# Substitutions in a nanobody designed against ribosomal protein bL17

The target is large ribosomal subunit protein bL17 from Actinomycetota.

Target sequence: MTTCSPSPTSARSPSTRSSSVSTSGACRCAPRRSEVQGTPTKGRRLGGDAAHQKAMLGNLVASLVAAEALVTTESKAKAMRPVVEKVITKARKGGVHNQRQVVALIRDKDMANKLFEEIAPRYSDRPGGYTRILKLGPRHGDNAPMARIELV

Starting nanobody, numbered sequentially along the chain: QVQLVETGGGLVQAGGSLRLSCAASGNTSGIFYMGWYRQAPGKQRELVAAINRGGGTDYADSVQGRFTISRDNAKNAVYLQMNSLTPEDTAVYFCNAIAYSPDDPDRADEYWGQGTQVTVSS

The two are predicted to dock like this:
Amino acid sequence: MTTCSPSPTSARSPSTRSSSVSTSGACRCAPRRSEVQGTPTKGRRLGGDAAHQKAMLGNLVASLVAAEALVTTESKAKAMRPVVEKVITKARKGGVHNQRQVVALIRDKDMANKLFEEIAPRYSDRPGGYTRILKLGPRHGDNAPMARIELV
Amino acid sequence: QVQLVETGGGLVQAGGSLRLSCAASGNTSGIFYMGWYRQAPGKQRELVAAINRGGGTDYADSVQGRFTISRDNAKNAVYLQMNSLTPEDTAVYFCNAIAYSPDDPDRADEYWGQGTQVTVSS
Repeated sequence: MTTCSPSPTSARSPSTRSSSVSTSGACRCAPRRSEVQGTPTKGRRLGGDAAHQKAMLGNLVASLVAAEALVTTESKAKAMRPVVEKVITKARKGGVHNQRQVVALIRDKDMANKLFEEIAPRYSDRPGGYTRILKLGPRHGDNAPMARIELV
Repeated sequence: QVQLVETGGGLVQAGGSLRLSCAASGNTSGIFYMGWYRQAPGKQRELVAAINRGGGTDYADSVQGRFTISRDNAKNAVYLQMNSLTPEDTAVYFCNAIAYSPDDPDRADEYWGQGTQVTVSS
């Protein structure tokens, strides 16, 4: 296409010179950049991000079940607490269905077995509140607030 | 990477006092929390006292007013002054330190000493 091309309807095929018009929709309709920042928001569940968060929380819960306490950031301790409460409640209810659900949540069959056989019996008289979070203050460096989450 | 050495345990009569010391050595630059736990026979390990990087302290209800934690930042050491001891304070006392984990920034590393026996006789 030369400059004398009479295709004004070439609204052109959208490109473009580039210059002014090359800044145009066709080229720039390319998918946007990801602006995924390090600043999380409540309920932040972008596709792969949601799966990653679920896997991370499951791993943290499995680690907590194994050691019965762990230290992490305050935000992660608070995020994992409802998952811990849920899996202990399911373990108290018992049965194959609940055990399969716990295995799915924490993705660790051995720790699910520990929950059902060893941990849940400790709470037969307790309908909730299976964890305690101890605030430990800021770590060196970035001063991230840290917490210890433990089974009570 | 961090080694904790407790000293100061022993046998004491009820009403007496002991001072426990815990010194940290090794790669101590990331330690941001230190404290004392205890474990009596047949019981779970429980927090006794702790101190964080900002100077905040935390005490178990059963020792509040009788025990005092303090630290020496230059030596990376903490001390537990235990007054008005009773037989119920008999336990193995463990020093605990928590440090930044370079391998997993979402976690911290916990270190424990080998424990020192405190026995309070009636």

All structures and effects on binding described here come from computation, and none has been measured.

## Trial 1: N52D

Asn52, in the binder's CDR2, grazes Leu136 and Gly137 of the target. Replacing it with aspartate weakens the modelled interaction, and the parent sequence is kept. The variant has no reliable pose. A charge may be costly beside a leucine in this setting, but no contacts are available to support that idea.

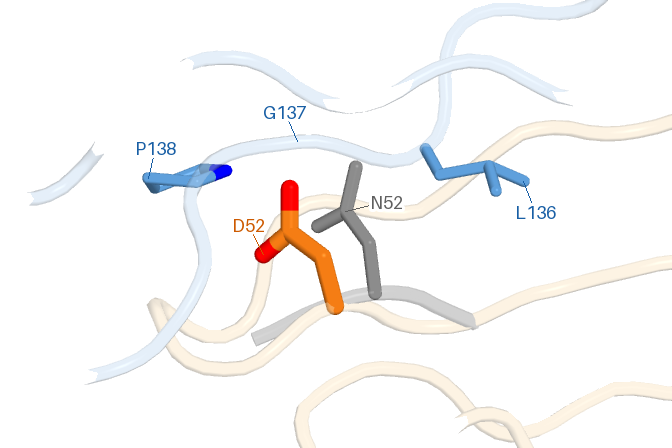
N52D near target Leu136, Gly137 and Pro138, with the old side chain in gray, the new one in orange and target residues in blue. Only one of the repeated predictions is pictured each time, with dashes for its possible hydrogen bonds; a bond that most other predictions lack is treated as absent in the text.

## Trial 2: S29T

Threonine replaces CDR1 Ser29, which only brushes the target's His140. The modelled interaction is essentially unchanged, so serine stays. Thr29 is just as marginal a contact, and its extra methyl group probably finds nothing to rest against.

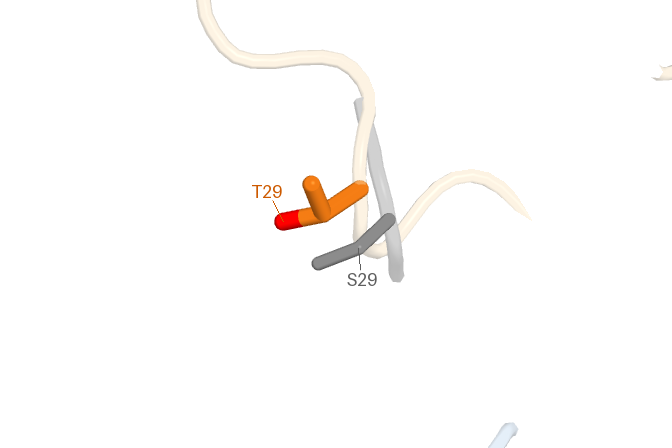
S29T, with no target residue near enough to be drawn.

## Trial 3: N52W/A108N

Tryptophan replaces Asn52, beside target Leu136 and Gly137, and asparagine replaces CDR3 Ala108, which lies against target Val71 and shares a backbone hydrogen bond with it. The modelled interaction becomes much weaker, and both substitutions are dropped. No dependable pose emerges. Either larger side chain could crowd the interface, but their effects cannot be separated.

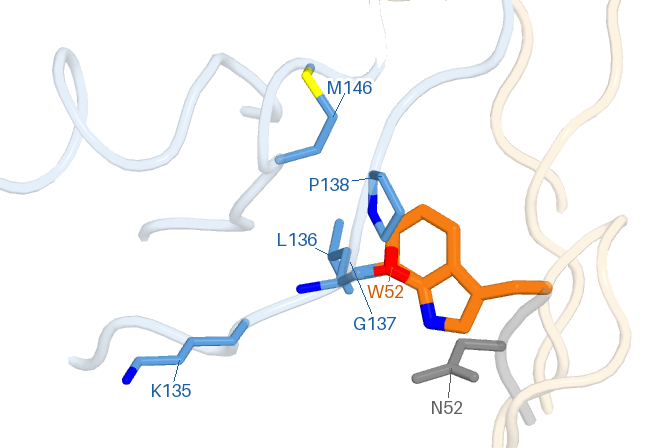
N52W beside target Lys135, Leu136, Gly137, Pro138 and Met146.

## Trial 4: D106Y

Asp106 in CDR3, here changed to tyrosine, rests on the target's helical Lys76 and makes a backbone hydrogen bond to Thr72. A large weakening of the modelled interaction follows, and aspartate is retained. The variant cannot be placed with confidence, leaving it unclear whether lost charge, added bulk or a disturbed loop matters.

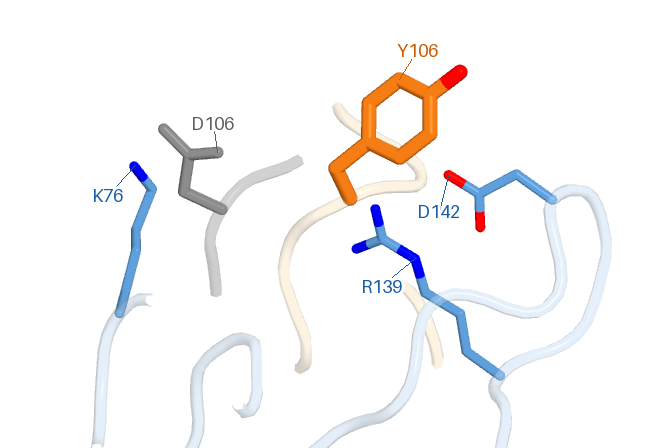
D106Y laid onto the earlier design's pose, with target Lys76, Arg139 and Asp142.

## Trial 5: F32Y

CDR1 Phe32 nestles among Leu136, Pro138, Arg139 and Met146 of the target. With tyrosine in its place, the modelled interaction is far weaker, and the parent sequence stands. The pose becomes uncertain. Since only a hydroxyl has been added, this largely nonpolar site probably lacks either room or a hydrogen-bonding partner for it.

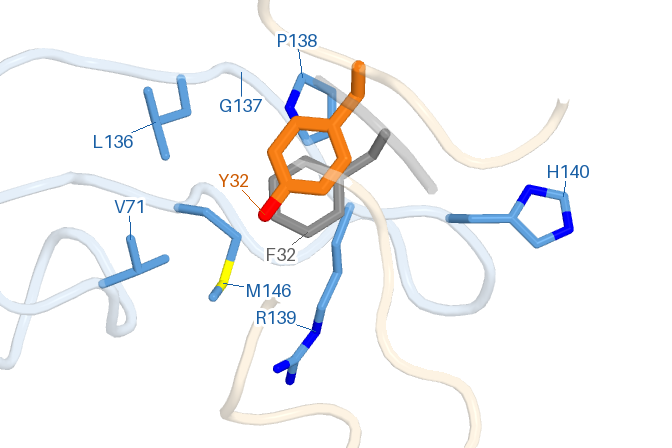
F32Y among target residues including Leu136, Pro138, Arg139 and Met146.

## Trial 6: G30F

Phenylalanine replaces Gly30, a CDR1 residue in faint contact with target His140. The modelled interaction gets stronger, and this variant becomes the parent sequence. The pose shifts, yet Phe30 still only skims His140, so direct contact does not explain the gain. Replacing a flexible glycine may change how the loop sits.

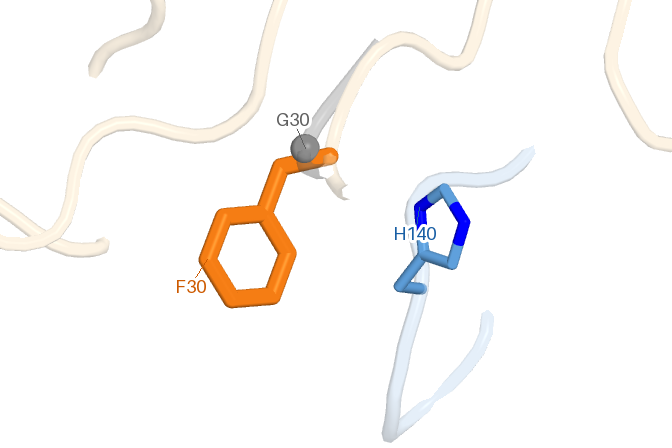
G30F near target His140, with the old binder laid onto the new pose.

## Trial 7: Y100D

Tyr100 in CDR3 leans on the target's Arg139 and is exchanged for aspartate. The modelled interaction becomes much stronger, and Y100D is carried forward. Asp100 lies against both Arg139 and His140 and hydrogen-bonds to the backbone of His140 and Gly141. A short carboxylate is well suited to accepting bonds from the amides of a loop, which probably underlies the gain.

The pose also moves. Binder Ile31 gains a backbone hydrogen bond to His140, while binder Phe32 and Leu47 settle against Leu136 and Leu134, respectively. In exchange, the binder loses a hydrogen bond from its Tyr37 to Arg148, and the packing of its Asn52 on Gly137 and its Glu110 on Val71.

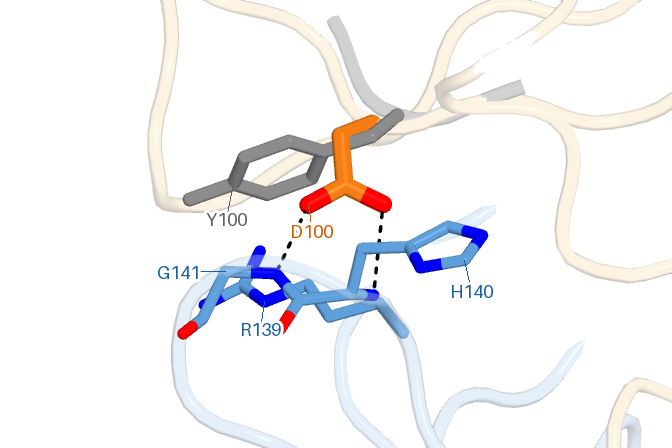
Y100D with target Arg139, His140 and Gly141.

## Trial 8: F30Q/D100A

Glutamine replaces Phe30, at the edge of target His140, and alanine replaces Asp100, which engages the target from Arg139 to Gly141. Together they weaken the modelled interaction, and neither is kept. Gln30 still grazes His140, whereas Ala100 has no persistent contact; binder Glu110 returns to Val71. Loss of the aspartate's hydrogen bonds is a plausible cause, though F30Q may contribute.

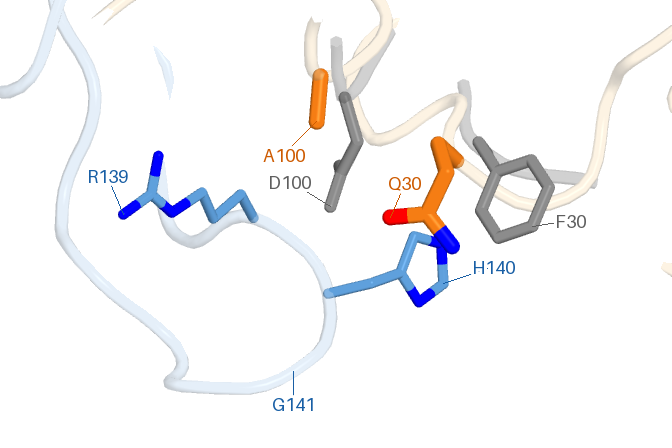
F30Q/D100A with target Arg139, His140 and Gly141.

## Trial 9: G54N

CDR2 Gly54, which has no lasting contact with the target, becomes asparagine. The modelled interaction holds about level, and the parent sequence is unchanged. Asn54 just reaches target Pro138, suggesting a peripheral position with room for this side chain but little to offer it.

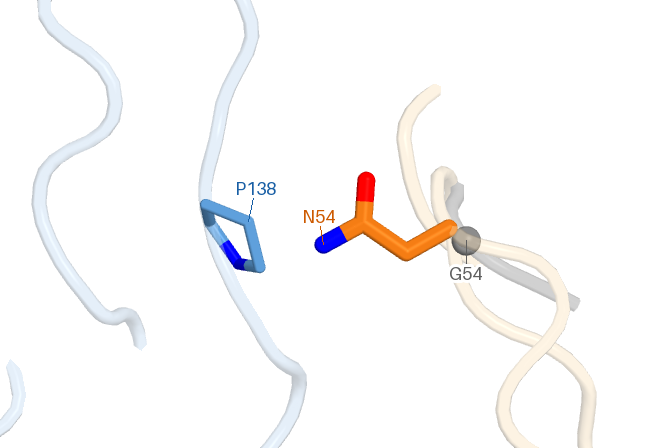
G54N near target Pro138.

## Trial 10: R53I

Arg53 in CDR2 lies along target Arg139 and His140, hydrogen-bonding to the Arg139 backbone and to Asn143. Substituting isoleucine makes the modelled interaction weaker, so arginine remains. Ile53 keeps only the packing on His140. The site appears to need the reach and hydrogen-bond donors of arginine, which a short hydrocarbon cannot supply.

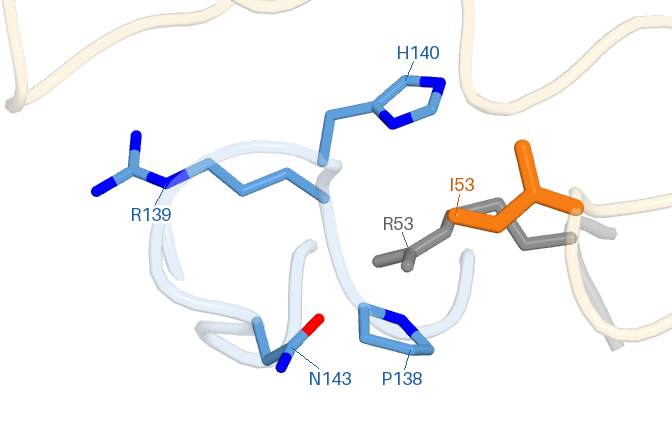
R53I with target Pro138, Arg139, His140 and Asn143.

## Trial 11: D100E

Glutamate lengthens the side chain of binder Asp100, which touches target Arg139 and His140 and bonds to the His140 and Gly141 backbone. The modelled interaction weakens, and the substitution is discarded. Glu100 preserves these contacts except the bond to Gly141, while binder Asn52 and Glu110 regain Gly137 and Val71, respectively. With charge unchanged, the extra methylene probably puts the carboxylate out of register with the loop.

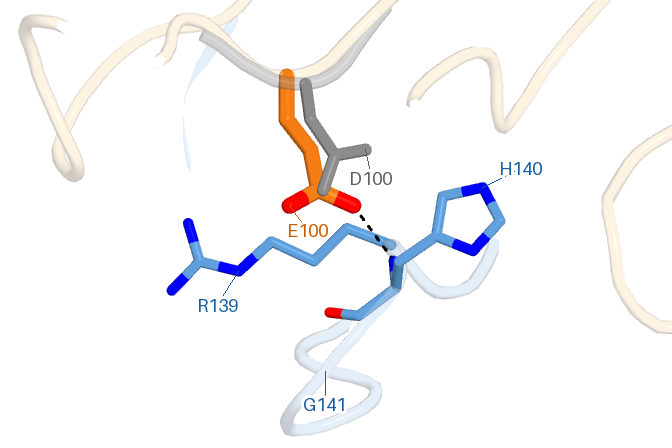
D100E with target Arg139, His140 and Gly141.

## Trial 12: Y33F/N52D

CDR1 Tyr33, which rests on target Leu136, becomes phenylalanine, and Asn52, which brushes the same leucine, becomes aspartate. The pair strengthens the modelled interaction and enters the parent sequence. In a shifted pose, Phe33 covers both Leu134 and Leu136, Asp52 remains marginal, and binder Arg53 no longer packs against Arg139.

A nonpolar ring plausibly suits these strand leucines. N52D alone was unfavorable in trial 1, but in a different background, so the gain cannot be assigned to either substitution.

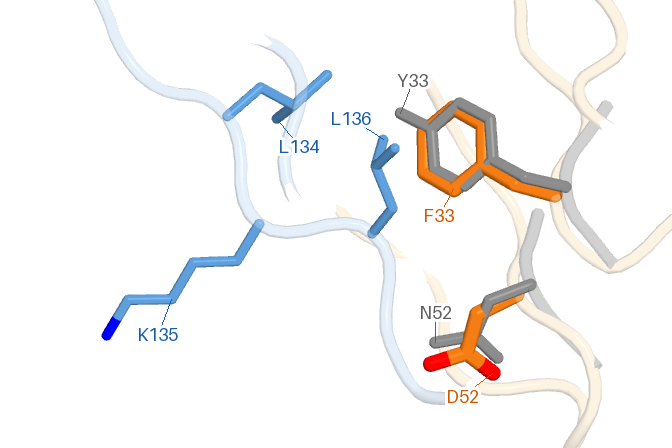
Y33F/N52D with target Leu134, Lys135 and Leu136.

## Trial 13: D100L

Leucine, similar in shape but nonpolar, replaces binder Asp100 and its hydrogen-bonding contact with target His140 and Gly141. The result is a weaker modelled interaction, and aspartate stays. Leu100 touches only Arg139, and the pose shifts. Binder Ile31 loses its bond to His140, Phe32 leaves Pro138 and Phe33 leaves Leu134. A salt bridge from binder Asp106 to Arg139 and renewed packing of Glu110 on Val71 evidently do not compensate.

Of the residues tried at position 100, only aspartate bonds to both His140 and Gly141, which likely explains the preference.

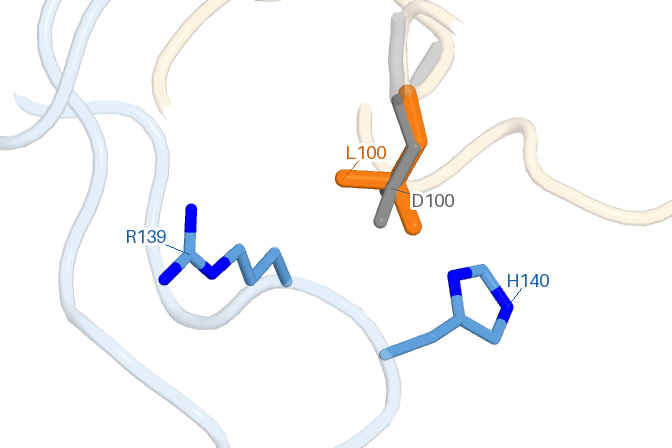
D100L near target Arg139 and His140, with the old binder laid onto the new pose.

## Trial 14: D106Y

Tyrosine replaces binder Asp106 in the current parent sequence, where the aspartate forms a salt bridge with target Lys76 alongside its packing there and its backbone bond to Thr72. The modelled interaction is about as strong as before, and the substitution is not adopted. The pose shifts, with Tyr106 keeping the Thr72 bond and lying against Met56 and Lys76. New packing may offset the lost salt bridge. The contrast with trial 4 suggests that tolerance here depends on how well the rest of the interface is anchored.

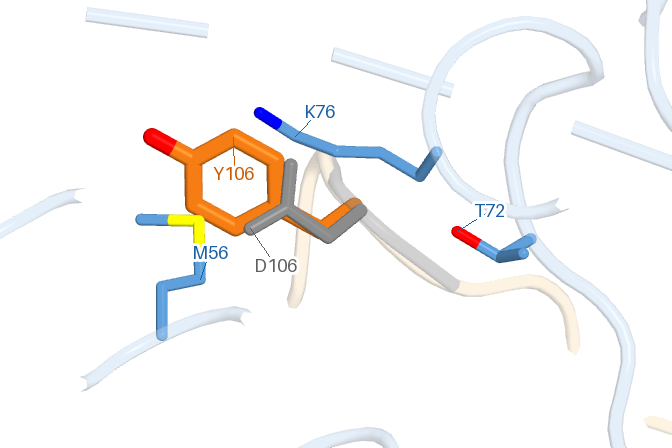
D106Y near target Met56, Thr72 and Lys76, with the old binder laid onto the new pose.

## Trial 15: I98L/R107E

In CDR3, leucine replaces Ile98, which contacts target Val71 and Leu136, and glutamate replaces Arg107, which lies on target Leu70. The modelled interaction weakens sharply, and both are rejected. No trustworthy pose is obtained. Altered branching at position 98 or charge reversal at 107 could be responsible, and the trial does not distinguish them.

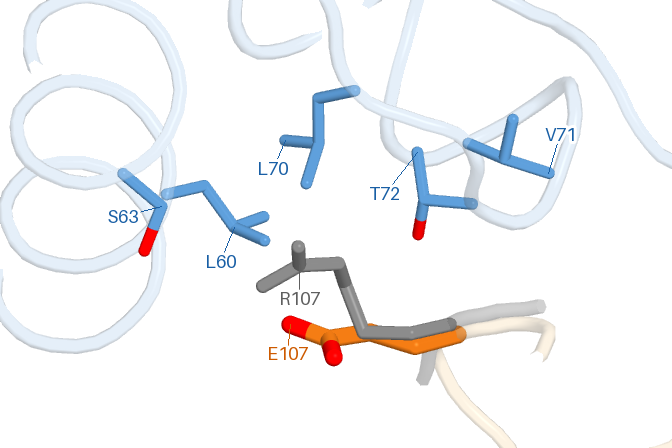
R107E near target Leu60, Ser63, Leu70, Val71 and Thr72.

## The resulting design and the target's preferences

The best design is the parent sequence established in trial 12, carrying G30F/Y33F/N52D/Y100D. Its interface is confidently predicted, and its modelled interaction is much stronger than that of the starting nanobody.

Final sequence: QVQLVETGGGLVQAGGSLRLSCAASGNTSFIFFMGWYRQAPGKQRELVAAIDRGGGTDYADSVQGRFTISRDNAKNAVYLQMNSLTPEDTAVYFCNAIADSPDDPDRADEYWGQGTQVTVSS

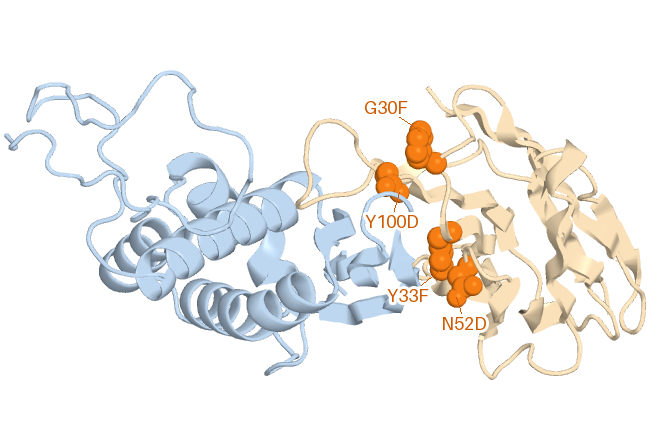
The final complex, with the target in pale blue, the binder in pale orange and side chains that differ from the start as orange spheres.

The predictions favor precisely placed hydrogen bonds around the target segment from Arg139 to Asn143. Aspartate at binder position 100 meets the His140 and Gly141 backbone, while arginine at 53 reaches the Arg139 backbone and Asn143. The binder's Ile31 and Pro105 add backbone bonds, and its Phe30 rests on His140 in the final model.

On the adjoining nonpolar surface, the favored design places Phe32 against Leu136, Pro138 and Met146, Phe33 across Leu134 and Leu136, and Ile98 against Val71 and Leu136. It also keeps the CDR3 contacts of Asp106 with Thr72 and Lys76, Arg107 with Leu70, Ala108 with Val71, and Glu110 with Arg148. From the framework, Leu47 meets Leu134, and Gln44 meets Leu151 and Val152.

The predictions argue against a hydroxyl on the ring at binder position 32, isoleucine at 53, and a longer acid or the tested hydrophobic residues at 100. N52W/A108N and I98L/R107E are strongly disfavored as pairs. The substitutions tried at 29 and 54 make little difference, while those at 52 and 106 need judging in the context of the surrounding sequence.